Reading a minibinder interface on a surface-adhesin protein E-like domain

The surface this binder covers is an exposed strand with its neighbouring loops, on a surface-adhesin protein E-like domain-containing protein from Allocoleopsis franciscana. All structures here are generated by a model, and their effects on binding are predicted rather than measured.

Target sequence: MFFASLMTALPALAENWVLVTRDEQGTDYYIDTESVQGSNGTYLFWRMAVRAKPDEMGIVAEKTFVSMSCPLQGWRRKAVARFNAQSELVNREEFGENEPLQFFMDGTVGQRLWKFVCR

Starting binder, 88 residues: MERFYLDFKNNKVRDDDGNSYTLKKVGGKVKLFDENDQEVPFDASQFTLSDPAVIAALGLDDKVEITFEDDGISISDKDGKILIWVEI

This is the structural model for those sequences.
């Protein structure tokens, strides 16, 4: 029965949202540092974008699970969840092997998130 | 026609003469600027990928199509499958 007691010591929902950067439109970008897993320059983690104002669809927050390649300076989306101003889930998507690799140019939010995880 | 070589990692575009350019999103459109921050007209067919690590890692030996979108650049295979998206 010792396996059951160890399972209760490892909560699945530990989160630590760290503000990494803000863009010129006032959108805040966070990384959940407790979600970061991986090695050898490839990391899986949750990131979140929180808008200053809702977009045209009423979305304020977007959480995205990504697989980041530090050598390539790029990531693939694996899942996204979008929330309105009342923190209600509006929609959710999961992505497979056909999801394109996303690169980010110097000076972008993507590069600043990459520096946080990879440097 | 001048050819442009896109280096995603460094946000740099070079021509055959070694001149440097930058892609920027201006007014919701992707535009090309020279070292003096002057807009340079271009056609998508002038662009080629130049990052050997990206080409090798993704196996981009086949012809790819580069399309300039309102919010970025898509790079597709011959069947129209988007292989790479570049956020600008």
């Amino acid at each position: 029965m010792f396996f059951a007691s160890l399972m209760t010591a490892l909560p699945a929902l530990a989160e630590n949202w760290v503000l990494v950067t803000r863009d010129e439109q006032g959108t805040d970008y966070y990384i959940d540092t407790e979600s970061v897993q991986g090695s050898n320059g490839t990391y899986l983690f949750w990131r979140m974008a929180v808008r200053a104002k809702p977009d045209e669809m009423g979305i304020v927050a977007e959480k995205t699970f990504v697989s980041m390649s530090c050598p390539l300076q790029g990531w693939r989306r694996k899942a996204v969840a979008r929330f309105n101003a009342q923190s209600e889930l509006v929609n959710r998507e999961e992505f497979g092997e056909n999801e394109p690799l996303q690169f980010f140019m110097d000076g972008t939010v993507g590069q600043r998130l990459w520096k946080f995880v990879c440097r | 026609m001048e050819r442009f070589y896109l280096d995603f990692k460094n946000n740099k575009v070079r021509d055959d003469d070694g001149n440097s350019y930058t892609l920027k999103k201006v007014g919701g459109k992707v535009k090309l600027f020279d070292e003096n921050d002057q807009e340079v007209p271009f056609d998508a067919s002038q662009f080629t990928l130049s990052d050997p690590a990206v080409i090798a890692a993704l196996g981009l030996d086949d012809k790819v199509e580069i399309t300039f979108e309102d919010d970025g650049i898509s790079i597709s295979d011959k069947d129209g499958k988007i292989l790479i998206w570049v956020e600008i």

The binder's last strand pairs with the target's through backbone hydrogen bonds to Leu101 and Phe103. Substitutions are always in the binder and are made on the running best, initially the starting design.

Problem: What does Leu23Gln/Glu87Pro do?

Solution: It is predicted to destabilize the complex, and the binder cannot be placed reliably. Binder Glu87 made a backbone bond to target Phe103, and proline, lacking an amide hydrogen, probably disrupts this pairing. Binder Leu23 only grazed target Met105.

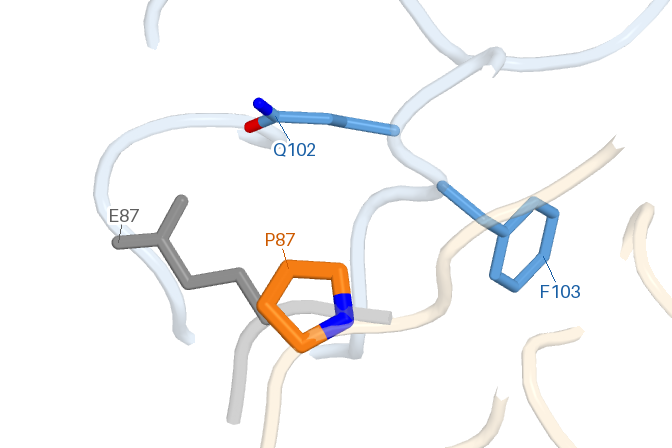
Glu87Pro beside target Gln102 and Phe103, with the old side chain gray, the new one orange and target residues blue. The close-ups each come from a single predicted structure, whose polar contacts are dashed; the description keeps to bonds found in a majority of the models.

Problem: How does Phe8His/Leu83Phe fare?

Solution: The modelled interface deteriorates, leaving no dependable binding position. Binder Phe8, in a loop, rested against target Phe103, which may suit the more polar histidine less well. Binder Leu83 paired with target Leu101 through its backbone, and its share is unclear.

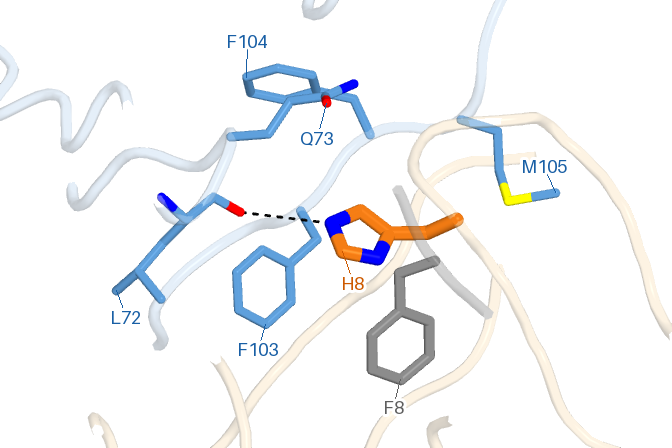
Phe8His near target Leu72, Phe103 and Met105.

Problem: What follows from Phe8Ser/Lys9Glu?

Solution: The complex is predicted to be destabilized, its arrangement uncertain. Serine removes the ring that met target Phe103, while glutamate reverses a charge that lay near target Asp106. Either could be costly.

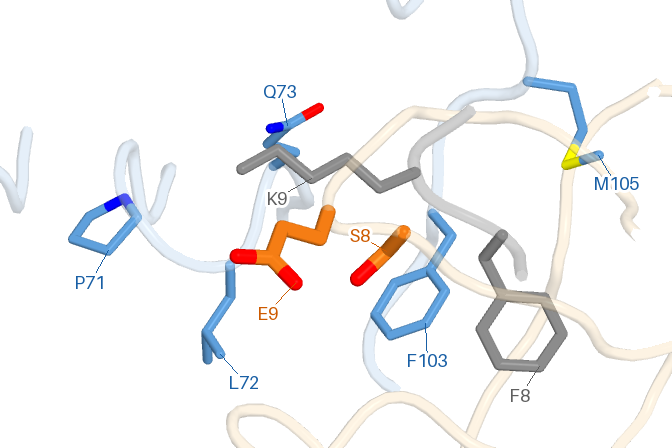
Phe8Ser and Lys9Glu near target Pro71, Leu72, Gln73 and Phe103.

Problem: What about Phe8Ser/Ile84Val?

Solution: The modelled interface deteriorates, and no convincing placement emerges. Both original side chains lay against target Phe103, so shrinking them probably leaves its ring poorly covered.

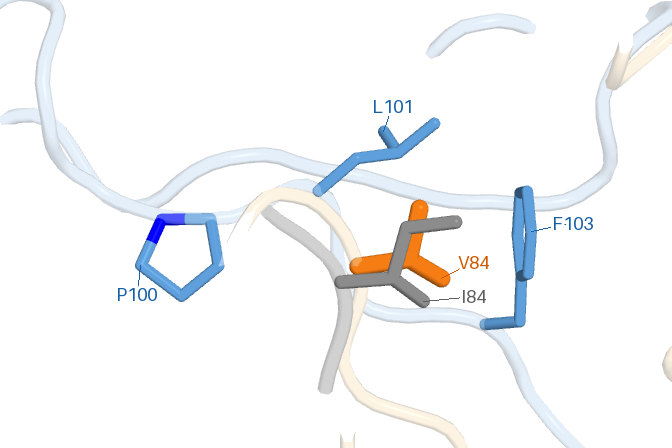
Ile84Val near target Pro100, Leu101 and Phe103.

Problem: How does Leu6Tyr/Leu83Gly compare?

Solution: It is predicted to destabilize the complex, with the docking unresolved. Flexible glycine may loosen the strand where it paired with target Leu101. Tyrosine adds bulk in the binder's first strand, where Leu6 brushed target Met105.

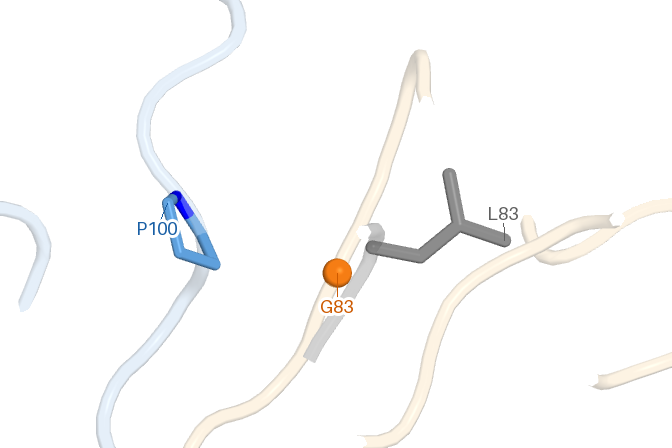
Leu83Gly beside target Pro100.

Problem: What is the effect of Ile84Val/Glu87Ala?

Solution: The modelled interface holds about level, and the running best stays. Binder Val84 touches target Phe103 more lightly than isoleucine did. Ala87 keeps the backbone bond to Phe103 and adds one to Met105, suggesting that in this design the glutamate side chain is dispensable.

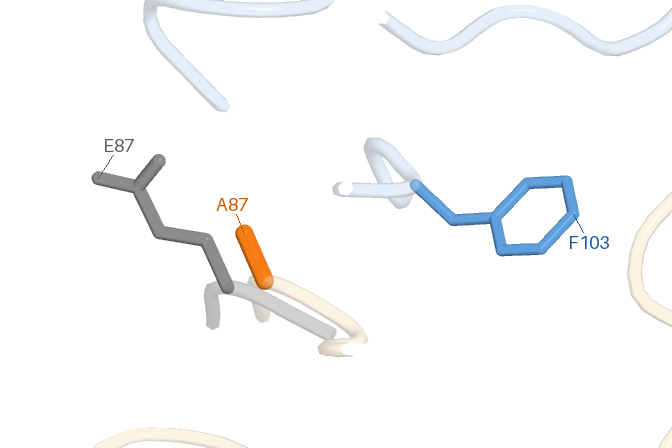
Glu87Ala beside target Phe103.

Problem: What happens with Leu58Glu/Ile82Tyr?

Solution: Destabilization is predicted, without a trustworthy geometry. Binder Leu58, in the helix, lay against target Leu101, a greasy setting likely to disfavor a charge. Tyrosine also enlarges the loop residue that met target Pro100.

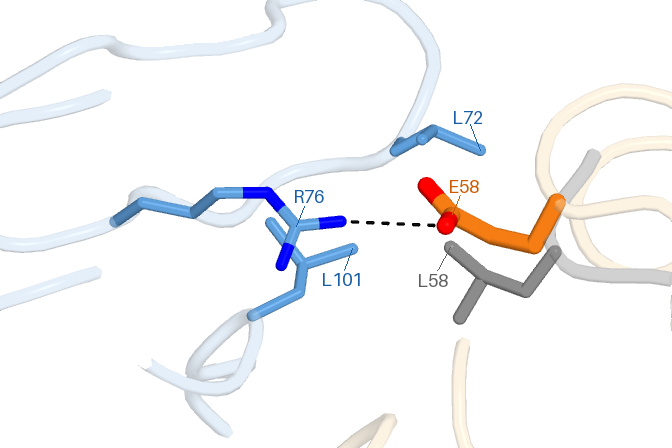
Leu58Glu near target Leu72, Arg76 and Leu101.

Problem: How does Ile82Met/Val86Gln turn out?

Solution: The modelled interface deteriorates, and the binder's position becomes doubtful. Binder Val86 nestled against target Phe103 and Met105, so a polar amide may fit badly there. Methionine also replaces the branched side chain beside target Pro100.

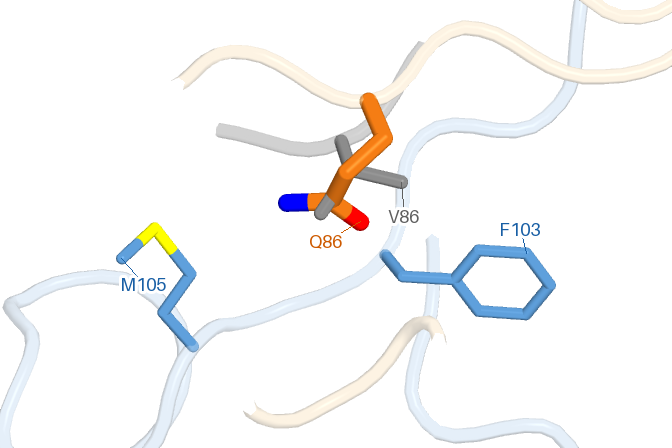
Val86Gln near target Phe103 and Met105.

Problem: What comes of Leu6Glu/Val54Phe?

Solution: The pair is predicted to destabilize the complex, and yields no reliable docking. Binder Val54 reached target Phe103 from the helix, where a ring may be too large. Glu6 could separately disturb the fold or the approach to target Met105.

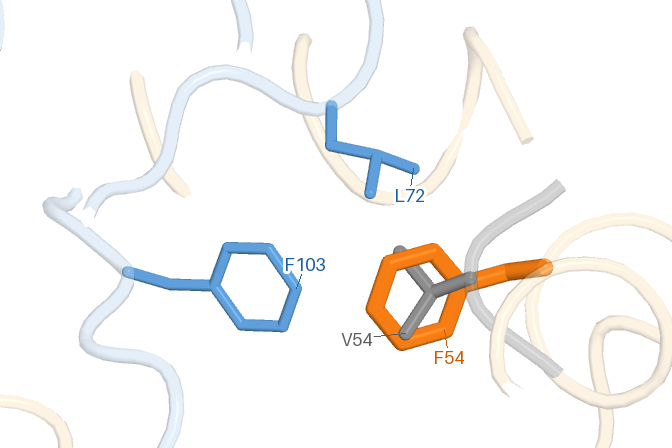
Val54Phe, overlaid on the earlier design's pose, near target Leu72 and Phe103.

Problem: What does Asn11Ser/Ala44Ser change?

Solution: The modelled interface improves greatly, and this becomes the running best. Binder Ser11, in the second strand, retains asparagine's contact with target Met105 and Asp106 and adds a hydrogen bond to the Asp106 backbone. Loop residue 44 has no lasting target contact before or after, though its contribution is not isolated.

Binder Glu87 now also lies against target Phe104 and hydrogen-bonds to the backbone of Val109 and Gly110. These begin a helix, whose free amide groups and partial positive charge generally welcome a carboxylate.

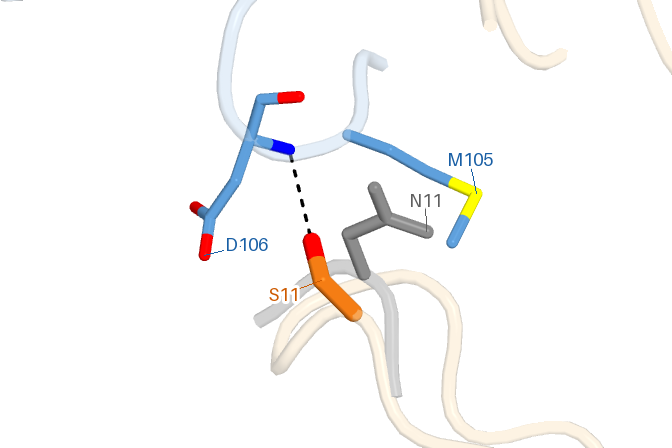
Asn11Ser beside target Met105 and Asp106.

Problem: How does Ser11Thr/Glu87Gln perform?

Solution: It is predicted to destabilize the complex severely, and the binder loses its well-defined position. Glutamine removes the charge facing the target helix, while threonine adds a branch beside target Met105 and Asp106. Either may be responsible.

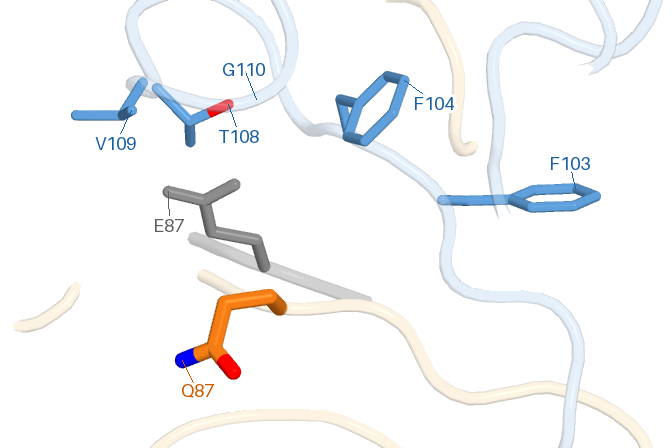
Glu87Gln near target Phe104, Thr108, Val109 and Gly110.

Problem: What results from Ala57Leu/Ile88Val?

Solution: The pair is predicted to stabilize the complex, and both substitutions carry forward. Binder Ala57 had lost steady contact with the target, and leucine just reaches target Leu72. At the binder's tail, Val88 only skims target Met105 and Thr108, where isoleucine pressed against Met105. Such light contacts do not clearly explain the gain.

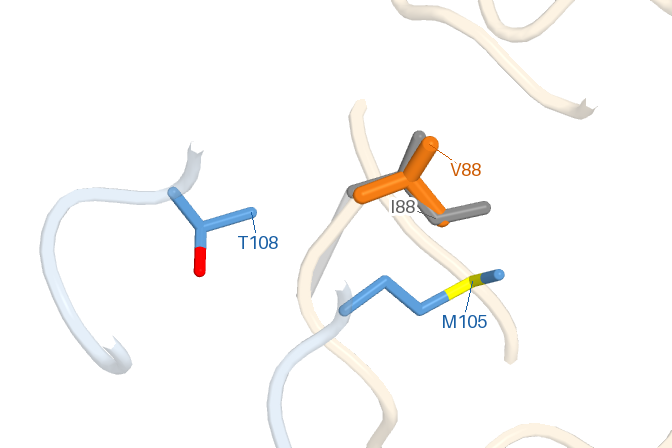
Ile88Val near target Met105 and Thr108.

Problem: What does Lys9Glu/Glu87Leu do?

Solution: The modelled interface deteriorates sharply. Binder Leu87 keeps the strand pairing and lies against target Gln102 and Phe104, but its side chain cannot hydrogen-bond to Val109 and Gly110. Glu9 loses lysine's bond to the target Leu72 backbone, and binder Leu23 and Ile84 lose their packing. Added nonpolar contact apparently fails to compensate.

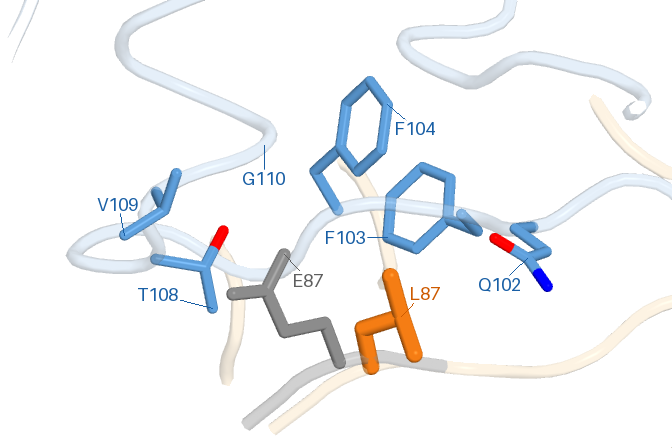
Glu87Leu near target Gln102, Phe104, Val109 and Gly110.

Problem: How does Ile82Tyr/Val86Phe fare?

Solution: A large destabilization is predicted. Binder Tyr82 still meets target Pro100, and Phe86 adds Phe104 to valine's partners. However, hydrogen bonds disappear from binder Lys9 to Leu72, Lys81 to Asn98 and Glu87 to Val109. The bulkier rings may nudge the binder out of alignment.

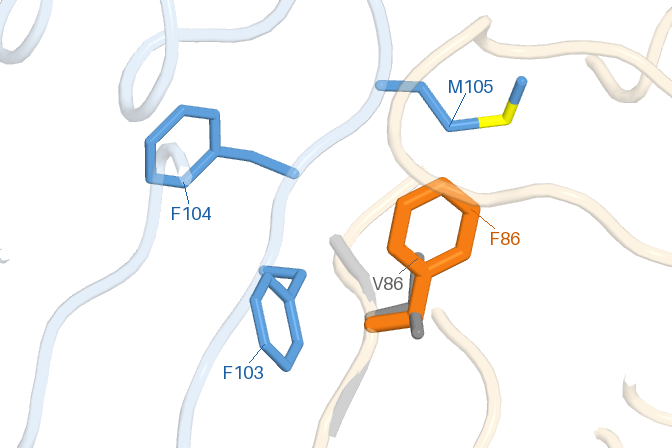
Val86Phe near target Phe103, Phe104 and Met105.

Problem: What is the effect of Lys9Tyr/Leu83Gln?

Solution: The modelled interface is essentially unchanged in quality, so neither substitution is kept. Binder Tyr9 preserves the bond to the target Leu72 backbone, adds one to Pro71 and lies against Leu72 and Phe103. Gln83 pairs with target Leu101 as leucine did. Both may be tolerated, or a gain and a loss may cancel.

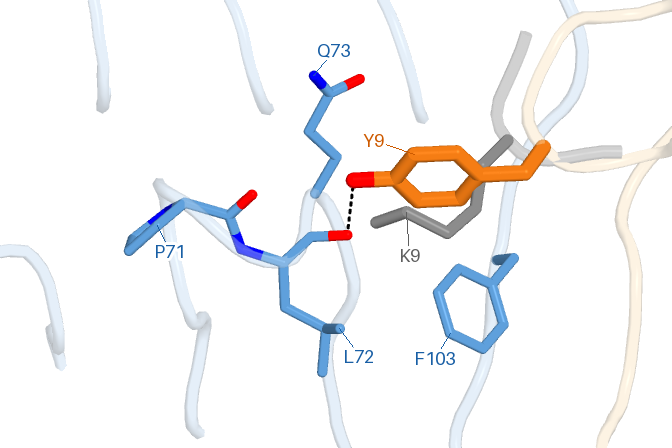
Lys9Tyr near target Pro71, Leu72, Gln73 and Phe103.

Problem: What happens with Ile82Phe/Glu87Ile?

Solution: This pair is predicted to destabilize the complex strongly. Binder Phe82 stays against target Pro100, but neighbouring Lys81 loses its bond to Asn98, and Lys9 its bond to Leu72. Like leucine, Ile87 keeps the strand pairing and forfeits the bonds to Val109 and Gly110, again suggesting that the carboxylate matters once it engages the helix.

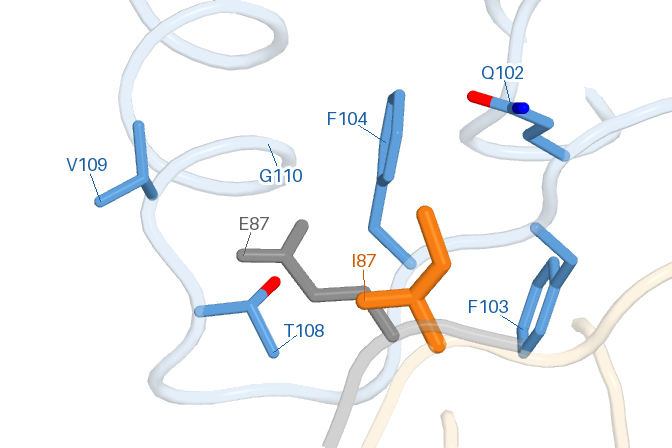
Glu87Ile near target Gln102, Phe104, Val109 and Gly110.

Problem: How does Lys9Phe/Ser11Arg compare?

Solution: The modelled interface deteriorates greatly. Binder Phe9 gives up the bond to target Leu72 and merely brushes Pro71. Arg11 trades serine's bond to the Asp106 backbone for bonds to Gln73 and the Phe104 backbone, while binder Leu23 leaves Met105. Arginine may be too long here, but the contacts do not settle the cause.

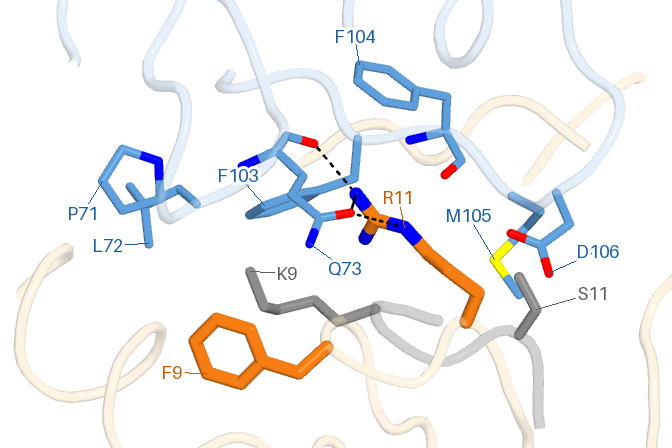
Ser11Arg and Lys9Phe near target Pro71, Leu72, Gln73, Phe104 and Asp106.

Problem: What follows from Ser11Asn/Ala53Glu?

Solution: The pair is predicted to stabilize the complex and becomes the running best. Binder Asn11 hydrogen-bonds to target Gln73, Gln111 and the Phe104 backbone, and pairs backbone to backbone with Asp106. Glu53, in the helix, reaches target Leu72, which alanine did not steadily touch. Binder Lys12 gains a salt bridge with Asp106, and Lys9 exchanges its Leu72 bond for a backbone bond to Gln73. The starting asparagine lacked this network, so its value probably depends on the surrounding substitutions.

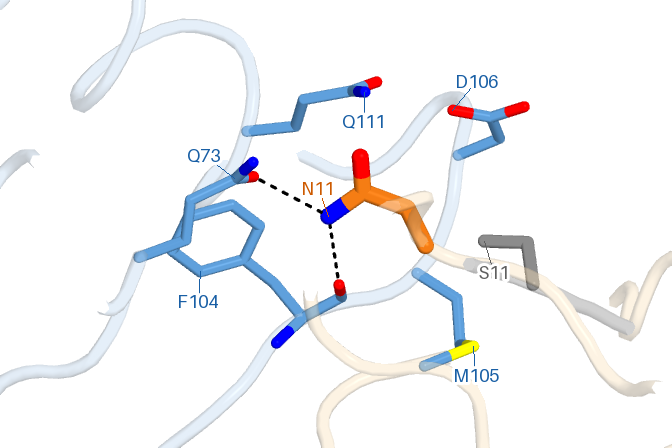
Ser11Asn near target Gln73, Phe104, Asp106 and Gln111.

This last design is the best overall, with a confidently modelled interface predicted to be far better than the start. Its net substitutions are Ala44Ser/Ala53Glu/Ala57Leu/Ile88Val.

Final binder: MERFYLDFKNNKVRDDDGNSYTLKKVGGKVKLFDENDQEVPFDSSQFTLSDPEVIALLGLDDKVEITFEDDGISISDKDGKILIWVEV

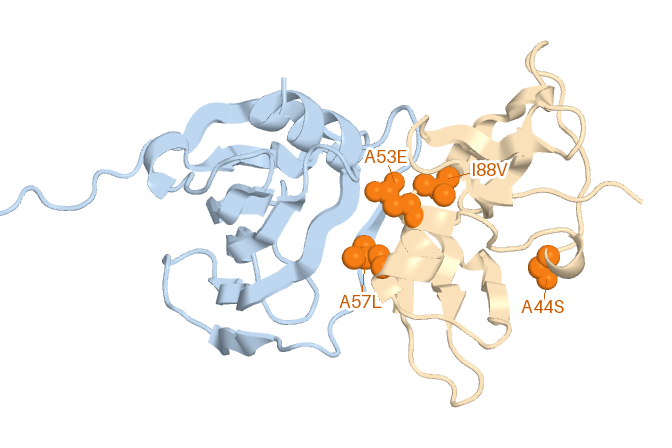
The final complex, with the target pale blue, the binder pale orange and side chains that differ from the start as orange spheres.

The predictions favor a binder strand that pairs with target Leu101, Phe103 and Met105 through positions 83, 85 and 87. Around Phe103 and Met105 they favor nonpolar side chains: Phe8, Leu23, Val54, Ile84 and Val86. Ile82 covers target Pro100, while Glu53 and Leu57 reach Leu72.

At the polar edges, they favor glutamate at 87 facing the target helix, serine or asparagine at 11 beside Asp106, and lysines at 12 and 81 for Asp106 and Asn98. Position 9 appears to suit a hydrogen-bonding lysine or tyrosine.

They disfavor proline or glycine in the pairing strand, polar replacements at 8, 58 and 86, rings at 54, 82 and 86, and removal of the Glu87 carboxylate once it meets the helix. Because substitutions came in pairs, each individual preference remains an inference.